Side-chain swaps in a minibinder against a bacterial STAS/SEC14 domain-containing protein

The target is a bacterial STAS/SEC14 domain-containing protein.

Target sequence: MNPEIIYDSPFATLWYHHESKIIHHMAHEDYGAWESEEFRSMVMLGTRTMAERGAQKWLSDDRFSLSVNKEEFRWGAEHWFPDTIKAGWKHWAIVKPKHVIAQLNMEKAVKDYKAQGINAMFFSDVEKAMQWLEDQ

Starting binder sequence: SAKKLMEVLENDAEYLREMIDEYKASTSSADREYLMSLIELTIKDNPALIVVIEKMEERERAAQ

In silico complex, binder last:
Amino acid sequence: MNPEIIYDSPFATLWYHHESKIIHHMAHEDYGAWESEEFRSMVMLGTRTMAERGAQKWLSDDRFSLSVNKEEFRWGAEHWFPDTIKAGWKHWAIVKPKHVIAQLNMEKAVKDYKAQGINAMFFSDVEKAMQWLEDQ
Amino acid sequence: SAKKLMEVLENDAEYLREMIDEYKASTSSADREYLMSLIELTIKDNPALIVVIEKMEERERAAQ
Repeated sequence: MNPEIIYDSPFATLWYHHESKIIHHMAHEDYGAWESEEFRSMVMLGTRTMAERGAQKWLSDDRFSLSVNKEEFRWGAEHWFPDTIKAGWKHWAIVKPKHVIAQLNMEKAVKDYKAQGINAMFFSDVEKAMQWLEDQ
Repeated sequence: SAKKLMEVLENDAEYLREMIDEYKASTSSADREYLMSLIELTIKDNPALIVVIEKMEERERAAQ
């Protein structure tokens, strides 16, 4: 069964994989930074889907992501992460951004979230990230 | 859009400036070496950030 598209825009696509119960987003190669409203809406829809479907796994395909400003970085740490933990989140695979500062932003976030108990790992390959999540 | 991409560029320049400030403030040899490697990588990835920092500093001085 093909994964279900639950959010789609020029900016990103969010899927739910029914068989593996993986929440999966991909930042598109299209230009432009994340708008705050779109970023927040997309990730919170993933969080809601996690709670509704009993999912615990999130694949972030951030290869083409640009940097996130400090306000959105803080919002993620203060709202998205705690809410998604409450939704059942346990396993996080991240395909590393190619953009250097975006990669550094993500490394900092992952370090902080791992200290709070999330099982997280970086990958350079989407297929390996998916396989790792499926094995968890 | 070009406007949104410019906002990302200025945000990136602010991150680079913070790395440089942290490097200058650091007293740990290992921390300084690590910070310098990140600064060098960041500049190599987008050399225009140095010019953007200079422009930001000019604006800040003019606003004093």

All structures and binding outcomes here are inferred by computation, and none is measured.

What does L41Q, in the binder's second helix, do to the starting design? The mutant ranks worse. Leu41 rests against the target's Val100, whereas with glutamine the binder cannot be placed reliably. Losing a hydrophobic contact may be costly in this background, and the start remains the running best.

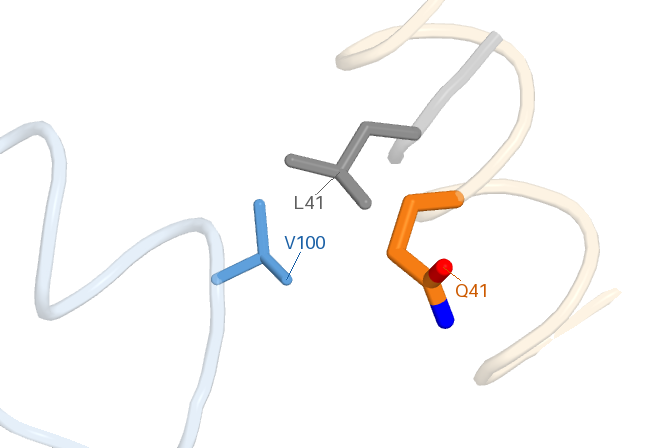
L41Q beside target Val100, with the old side chain gray, the new one orange and the target's residues blue. Dashes in these pictures mark polar contacts in a single prediction; the description keeps to bonds found in a majority of the models.

How does L41F fare at the same position? It also scores below the start. Phenylalanine is hydrophobic like leucine, yet it yields no dependable model of the complex. Hydrophobicity alone seems insufficient beside target Val100, perhaps because the rigid ring fits poorly. Leu41 stays.

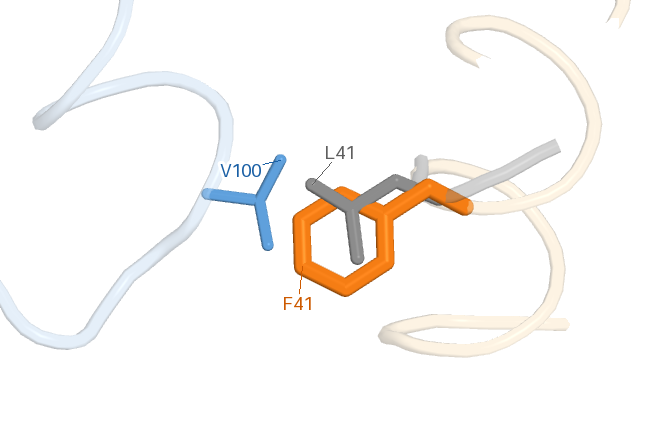
L41F beside target Val100.

What follows from Y15Q, in the first helix? This mutant is predicted to bind more tightly and becomes the running best. Tyr15 hydrogen-bonds to the backbone of target Val68 and lies against Lys70, Ile101 and Asn105. Gln15 keeps the Ile101 contact and hydrogen-bonds to Asn105. That pairing of amides may help in this setting, but the contacts do not settle the cause: binder Leu5 also loses touch with target Gly32, and binder Asn11 loses its hydrogen bond to target Ser67.

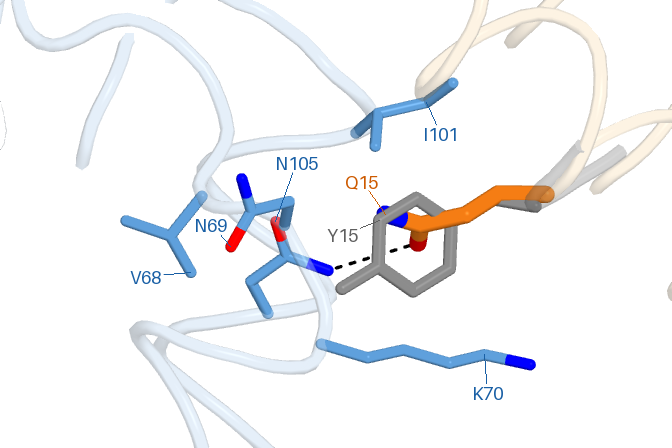
Y15Q with target Val68, Asn69, Lys70, Ile101 and Asn105.

With Gln15 in place, what is the effect of D45L, in the second helix? The swap is predicted to be severely damaging and is dropped. Asp45 touches target Val100 and hydrogen-bonds to its backbone, while the leucine mutant has no trustworthy bound arrangement. A leucine side chain cannot form that bond, which suggests that the backbone here needs a polar partner even though valine's side chain is hydrophobic.

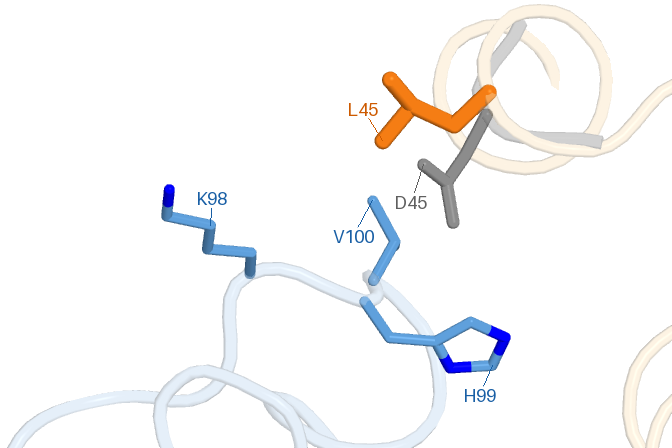
D45L laid onto the earlier design's pose, with target Lys98, His99 and Val100.

And what about D45Q? It outperforms the running best in silico. Gln45 keeps both of aspartate's interactions with target Val100, adds a hydrogen bond to the backbone of Lys98 and leans on His99. Glutamine reaches farther and can donate as well as accept hydrogen bonds, which probably suits this stretch of backbone. Binder Met19 also gains contact with target Leu104. The running best is now Y15Q+D45Q.

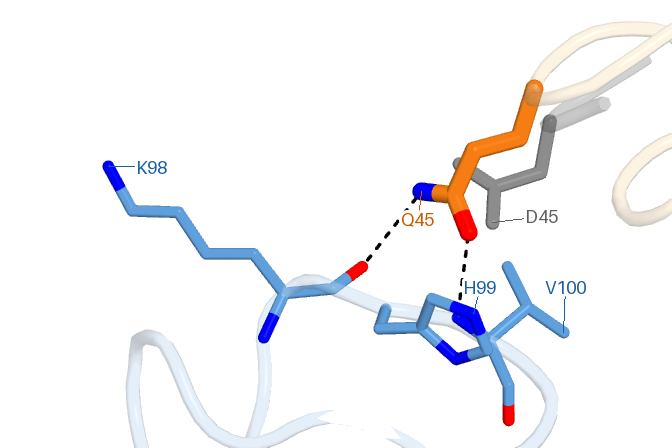
D45Q with target Lys98, His99 and Val100.

Where does T42Y, also in the second helix, rank? Far below the running best. The small Thr42 sits against target Ile101, and with tyrosine the prediction finds no convincing placement for the binder. A large aromatic ring plausibly overfills the space between the proteins. The swap is not kept.

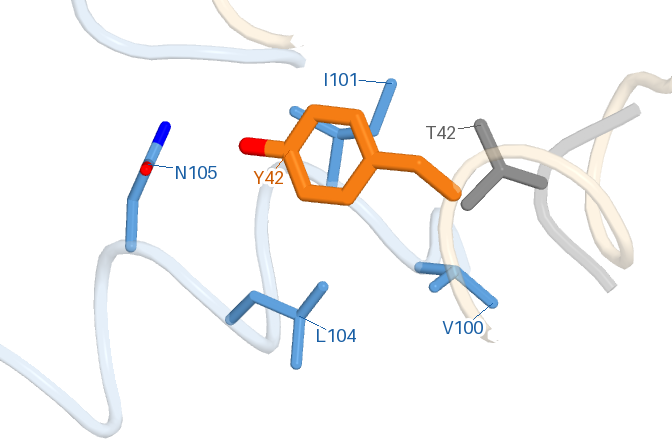
T42Y with target Val100, Ile101, Leu104 and Asn105.

What does L41Q do in the Y15Q+D45Q background? Here it is predicted to be tolerated, ranking about level with the running best. Leucine's contact with target Val100 dwindles to a graze with glutamine. Since the same swap sets the starting design back, Gln45 may now secure this region well enough to make Leu41 less important. The running best keeps leucine.

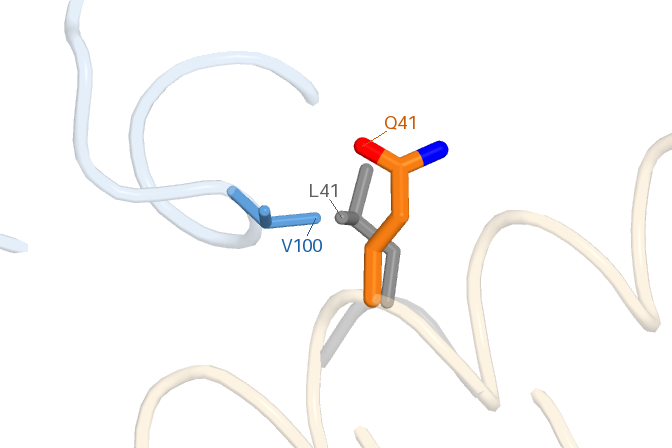
L41Q next to target Val100.

How does K4R, near the beginning of the first helix, compare? The ranking is essentially unchanged. Lys4 lies along target Ala33, Trp34 and Glu35. Arg4 retains the Ala33 and Trp34 contacts, gives up Glu35 and hydrogen-bonds to the Trp34 backbone, while binder Met19 picks up target Ile101. An added hydrogen bond need not bring a net gain, and Lys4 stays.

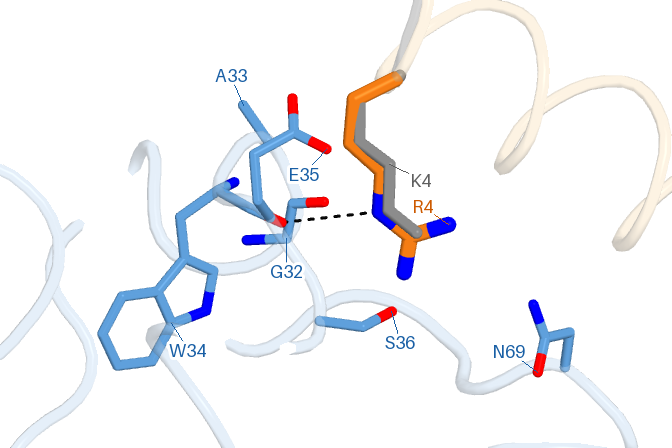
K4R with target Gly32, Ala33, Trp34, Glu35, Ser36 and Asn69.

What happens with T42I? The swap is predicted to be advantageous. Where threonine meets only target Ile101, isoleucine meets both Val100 and Ile101, although binder Met19 loses target Leu104. Isoleucine keeps threonine's branched shape and replaces the hydroxyl with hydrocarbon, so it likely matches this hydrophobic patch without tyrosine's bulk. The running best becomes Y15Q+T42I+D45Q.

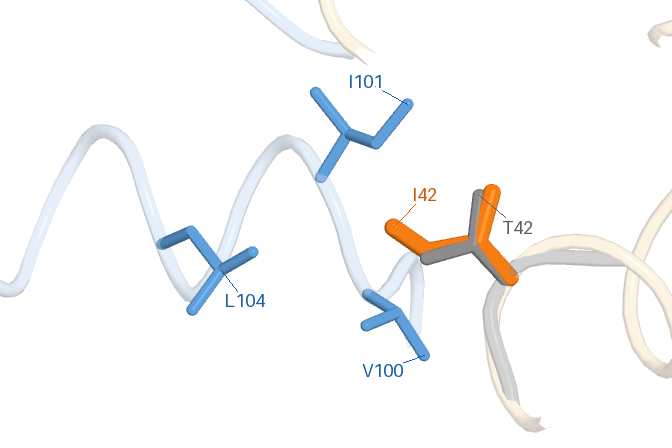
T42I with target Val100, Ile101 and Leu104.

With Ile42 present, what comes of Q45D? The mutant is predicted to bind more weakly. Aspartate still touches target Val100 and bonds to its backbone, but the Lys98 hydrogen bond and the His99 contact disappear. Elsewhere, binder Gln15 loses target Ile101, and binder Ile42 trades target Val100 for Leu104. This supports the inference that glutamine's reach and hydrogen-bond donor matter, and Gln45 is retained.

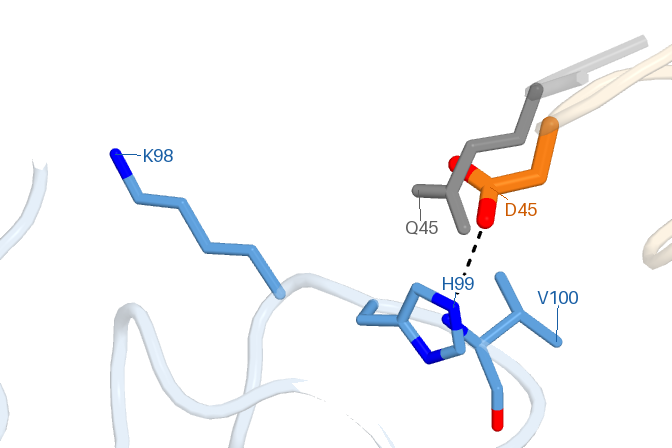
Q45D with target Lys98, His99 and Val100.

How does L41Q behave next to Ile42? It scores on a par with the running best and is not adopted. Leu41 now only brushes target Val100, and Gln41 does the same, so there appears to be little contact to lose.

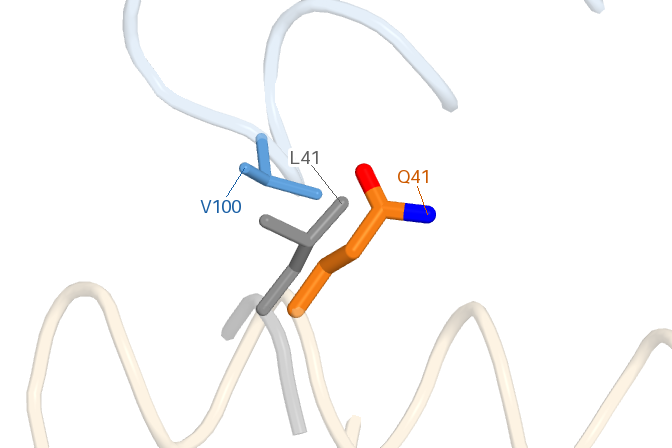
L41Q shown with target Val100.

What is the result of L5V, in the first helix? Predicted binding stays about the same. Leu5 contacts target Gly32 and Ala33 in this model, while the shorter valine scarcely reaches Ala33. Those contacts seem to contribute little, and the running best continues with Leu5.

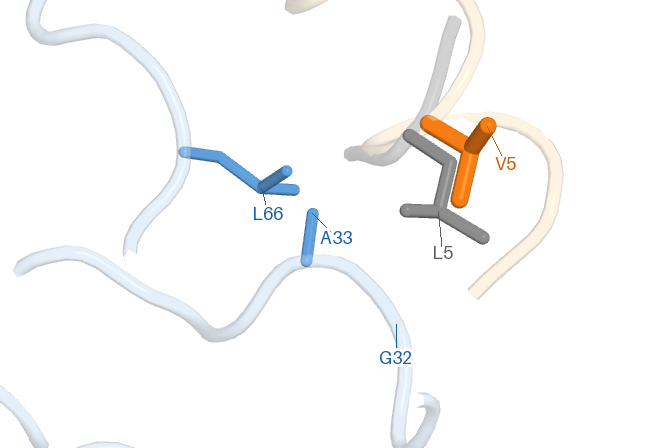
L5V with target Gly32, Ala33 and Leu66.

What does Q15Y do alongside Ile42 and Gln45? It ranks better. Gln15 here hydrogen-bonds to target Asn105 and the Val68 backbone and touches Ile101. Tyr15 makes neither bond, but settles against Ile101 and Leu104, a different set of partners from those it has in the starting design. The swaps in the second helix may let the ring join the hydrophobic patch more fully, which would explain the reversed preference. Tyrosine is carried forward, making the running best T42I+D45Q.

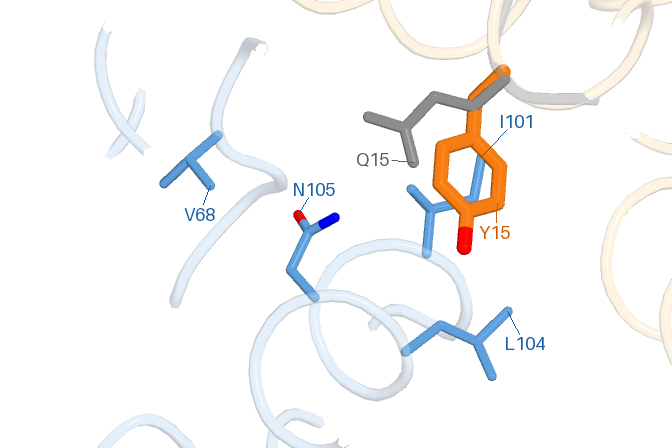
Q15Y with target Val68, Ile101, Leu104 and Asn105.

How does the design respond to D12I, in the first helix? The mutant underperforms in silico by a wide margin. Asp12 hydrogen-bonds to target Ser67 and His99, bridging two loops, and also touches Ile101. With isoleucine, no reliable complex emerges. Its side chain can make neither bond, so loss of the bridge is the likely cause. Asp12 stays.

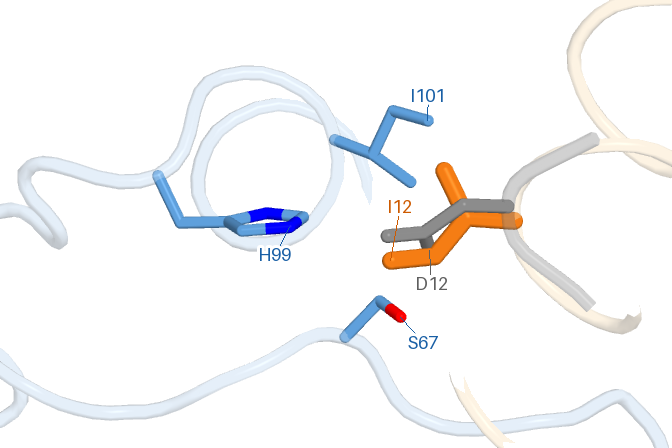
D12I laid onto the earlier design's pose, with target Ser67, His99 and Ile101.

What about L49G, in the third helix? It scores far below the running best and is discarded. Leu49 only skims target Ile101, and glycine makes no consistent contact. Binder Tyr15 loses target Leu104, while binder Asn11 gains hydrogen bonds to target Ser67 and the Val68 backbone. The direct contact is too slight to explain so large a drop. Glycine may destabilize the helix or remove support behind the binding face.

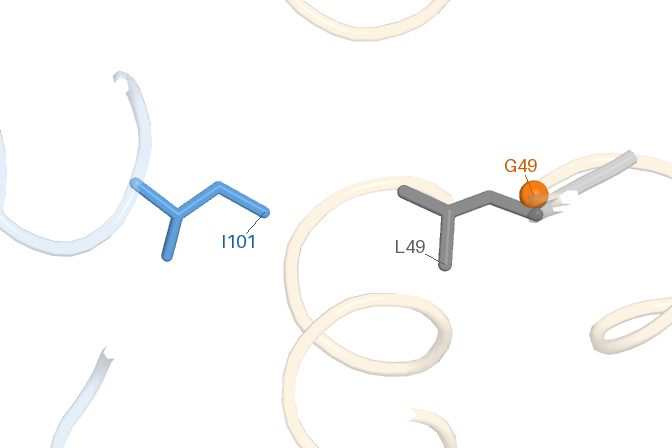
L49G with target Ile101.

Where does K4I place? It ranks roughly even with the running best. Lys4 touches only target Ala33 in this model, whereas Ile4 spreads across Ala33, Trp34 and Glu35. As with arginine, different contacts here bring no clear predicted benefit, so Lys4 remains.

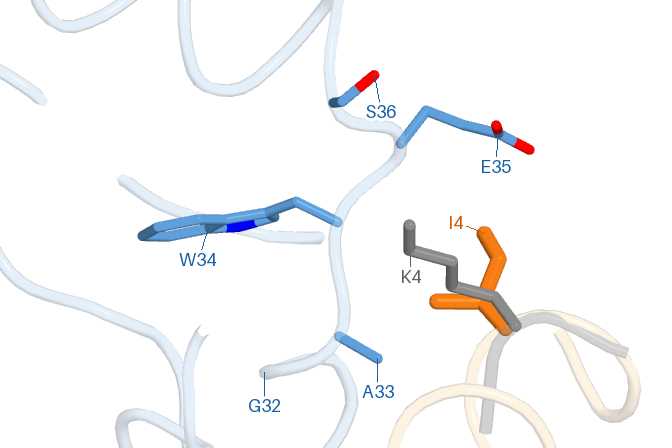
K4I with target Gly32, Ala33, Trp34, Glu35 and Ser36.

The best design overall is T42I+D45Q, which ranks far better than the start and has a confidently predicted interface.

Its sequence: SAKKLMEVLENDAEYLREMIDEYKASTSSADREYLMSLIELIIKQNPALIVVIEKMEERERAAQ

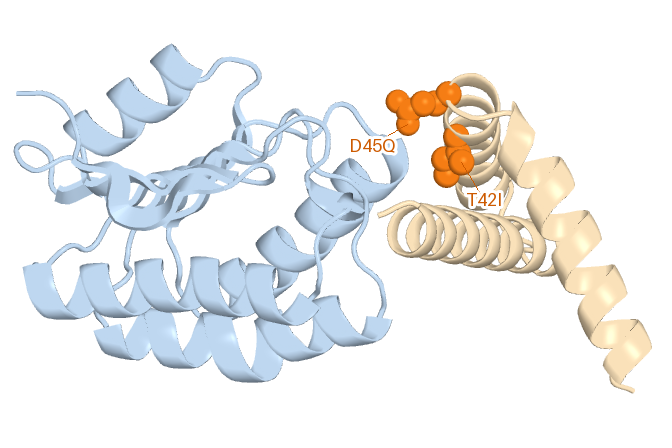
The whole final complex, with the target pale blue, the binder pale orange and the side chains that differ from the start as orange spheres.

The predictions favor a binder that covers the target's hydrophobic Val100, Ile101 and Leu104 while hydrogen-bonding to the neighboring loops. On the binder, that means a compact hydrophobic isoleucine at 42, a glutamine at 45 to reach the backbone of target Lys98 and Val100, and an aspartate at 12 to link target Ser67 and His99. Position 15 depends on its surroundings: glutamine is preferred in the starting background, and tyrosine once Ile42 and Gln45 are present.

In the final model, binder Val8, Asn11 and Leu38 also contact target Leu66, Asn69 and Leu104, respectively, and binder Glu18 forms a salt bridge with target Lys70, though no swap tests their importance. Binder positions 4 and 5 tolerate the swaps tried, while position 41 accepts glutamine only in the later backgrounds.

The predictions argue against hydrophobic replacements for the binder's hydrogen-bonding residues at 12 and 45, against tyrosine at 42 and, at least in the starting design, against phenylalanine at 41. They also disfavor glycine at 49, where leucine appears to matter despite hardly meeting the target.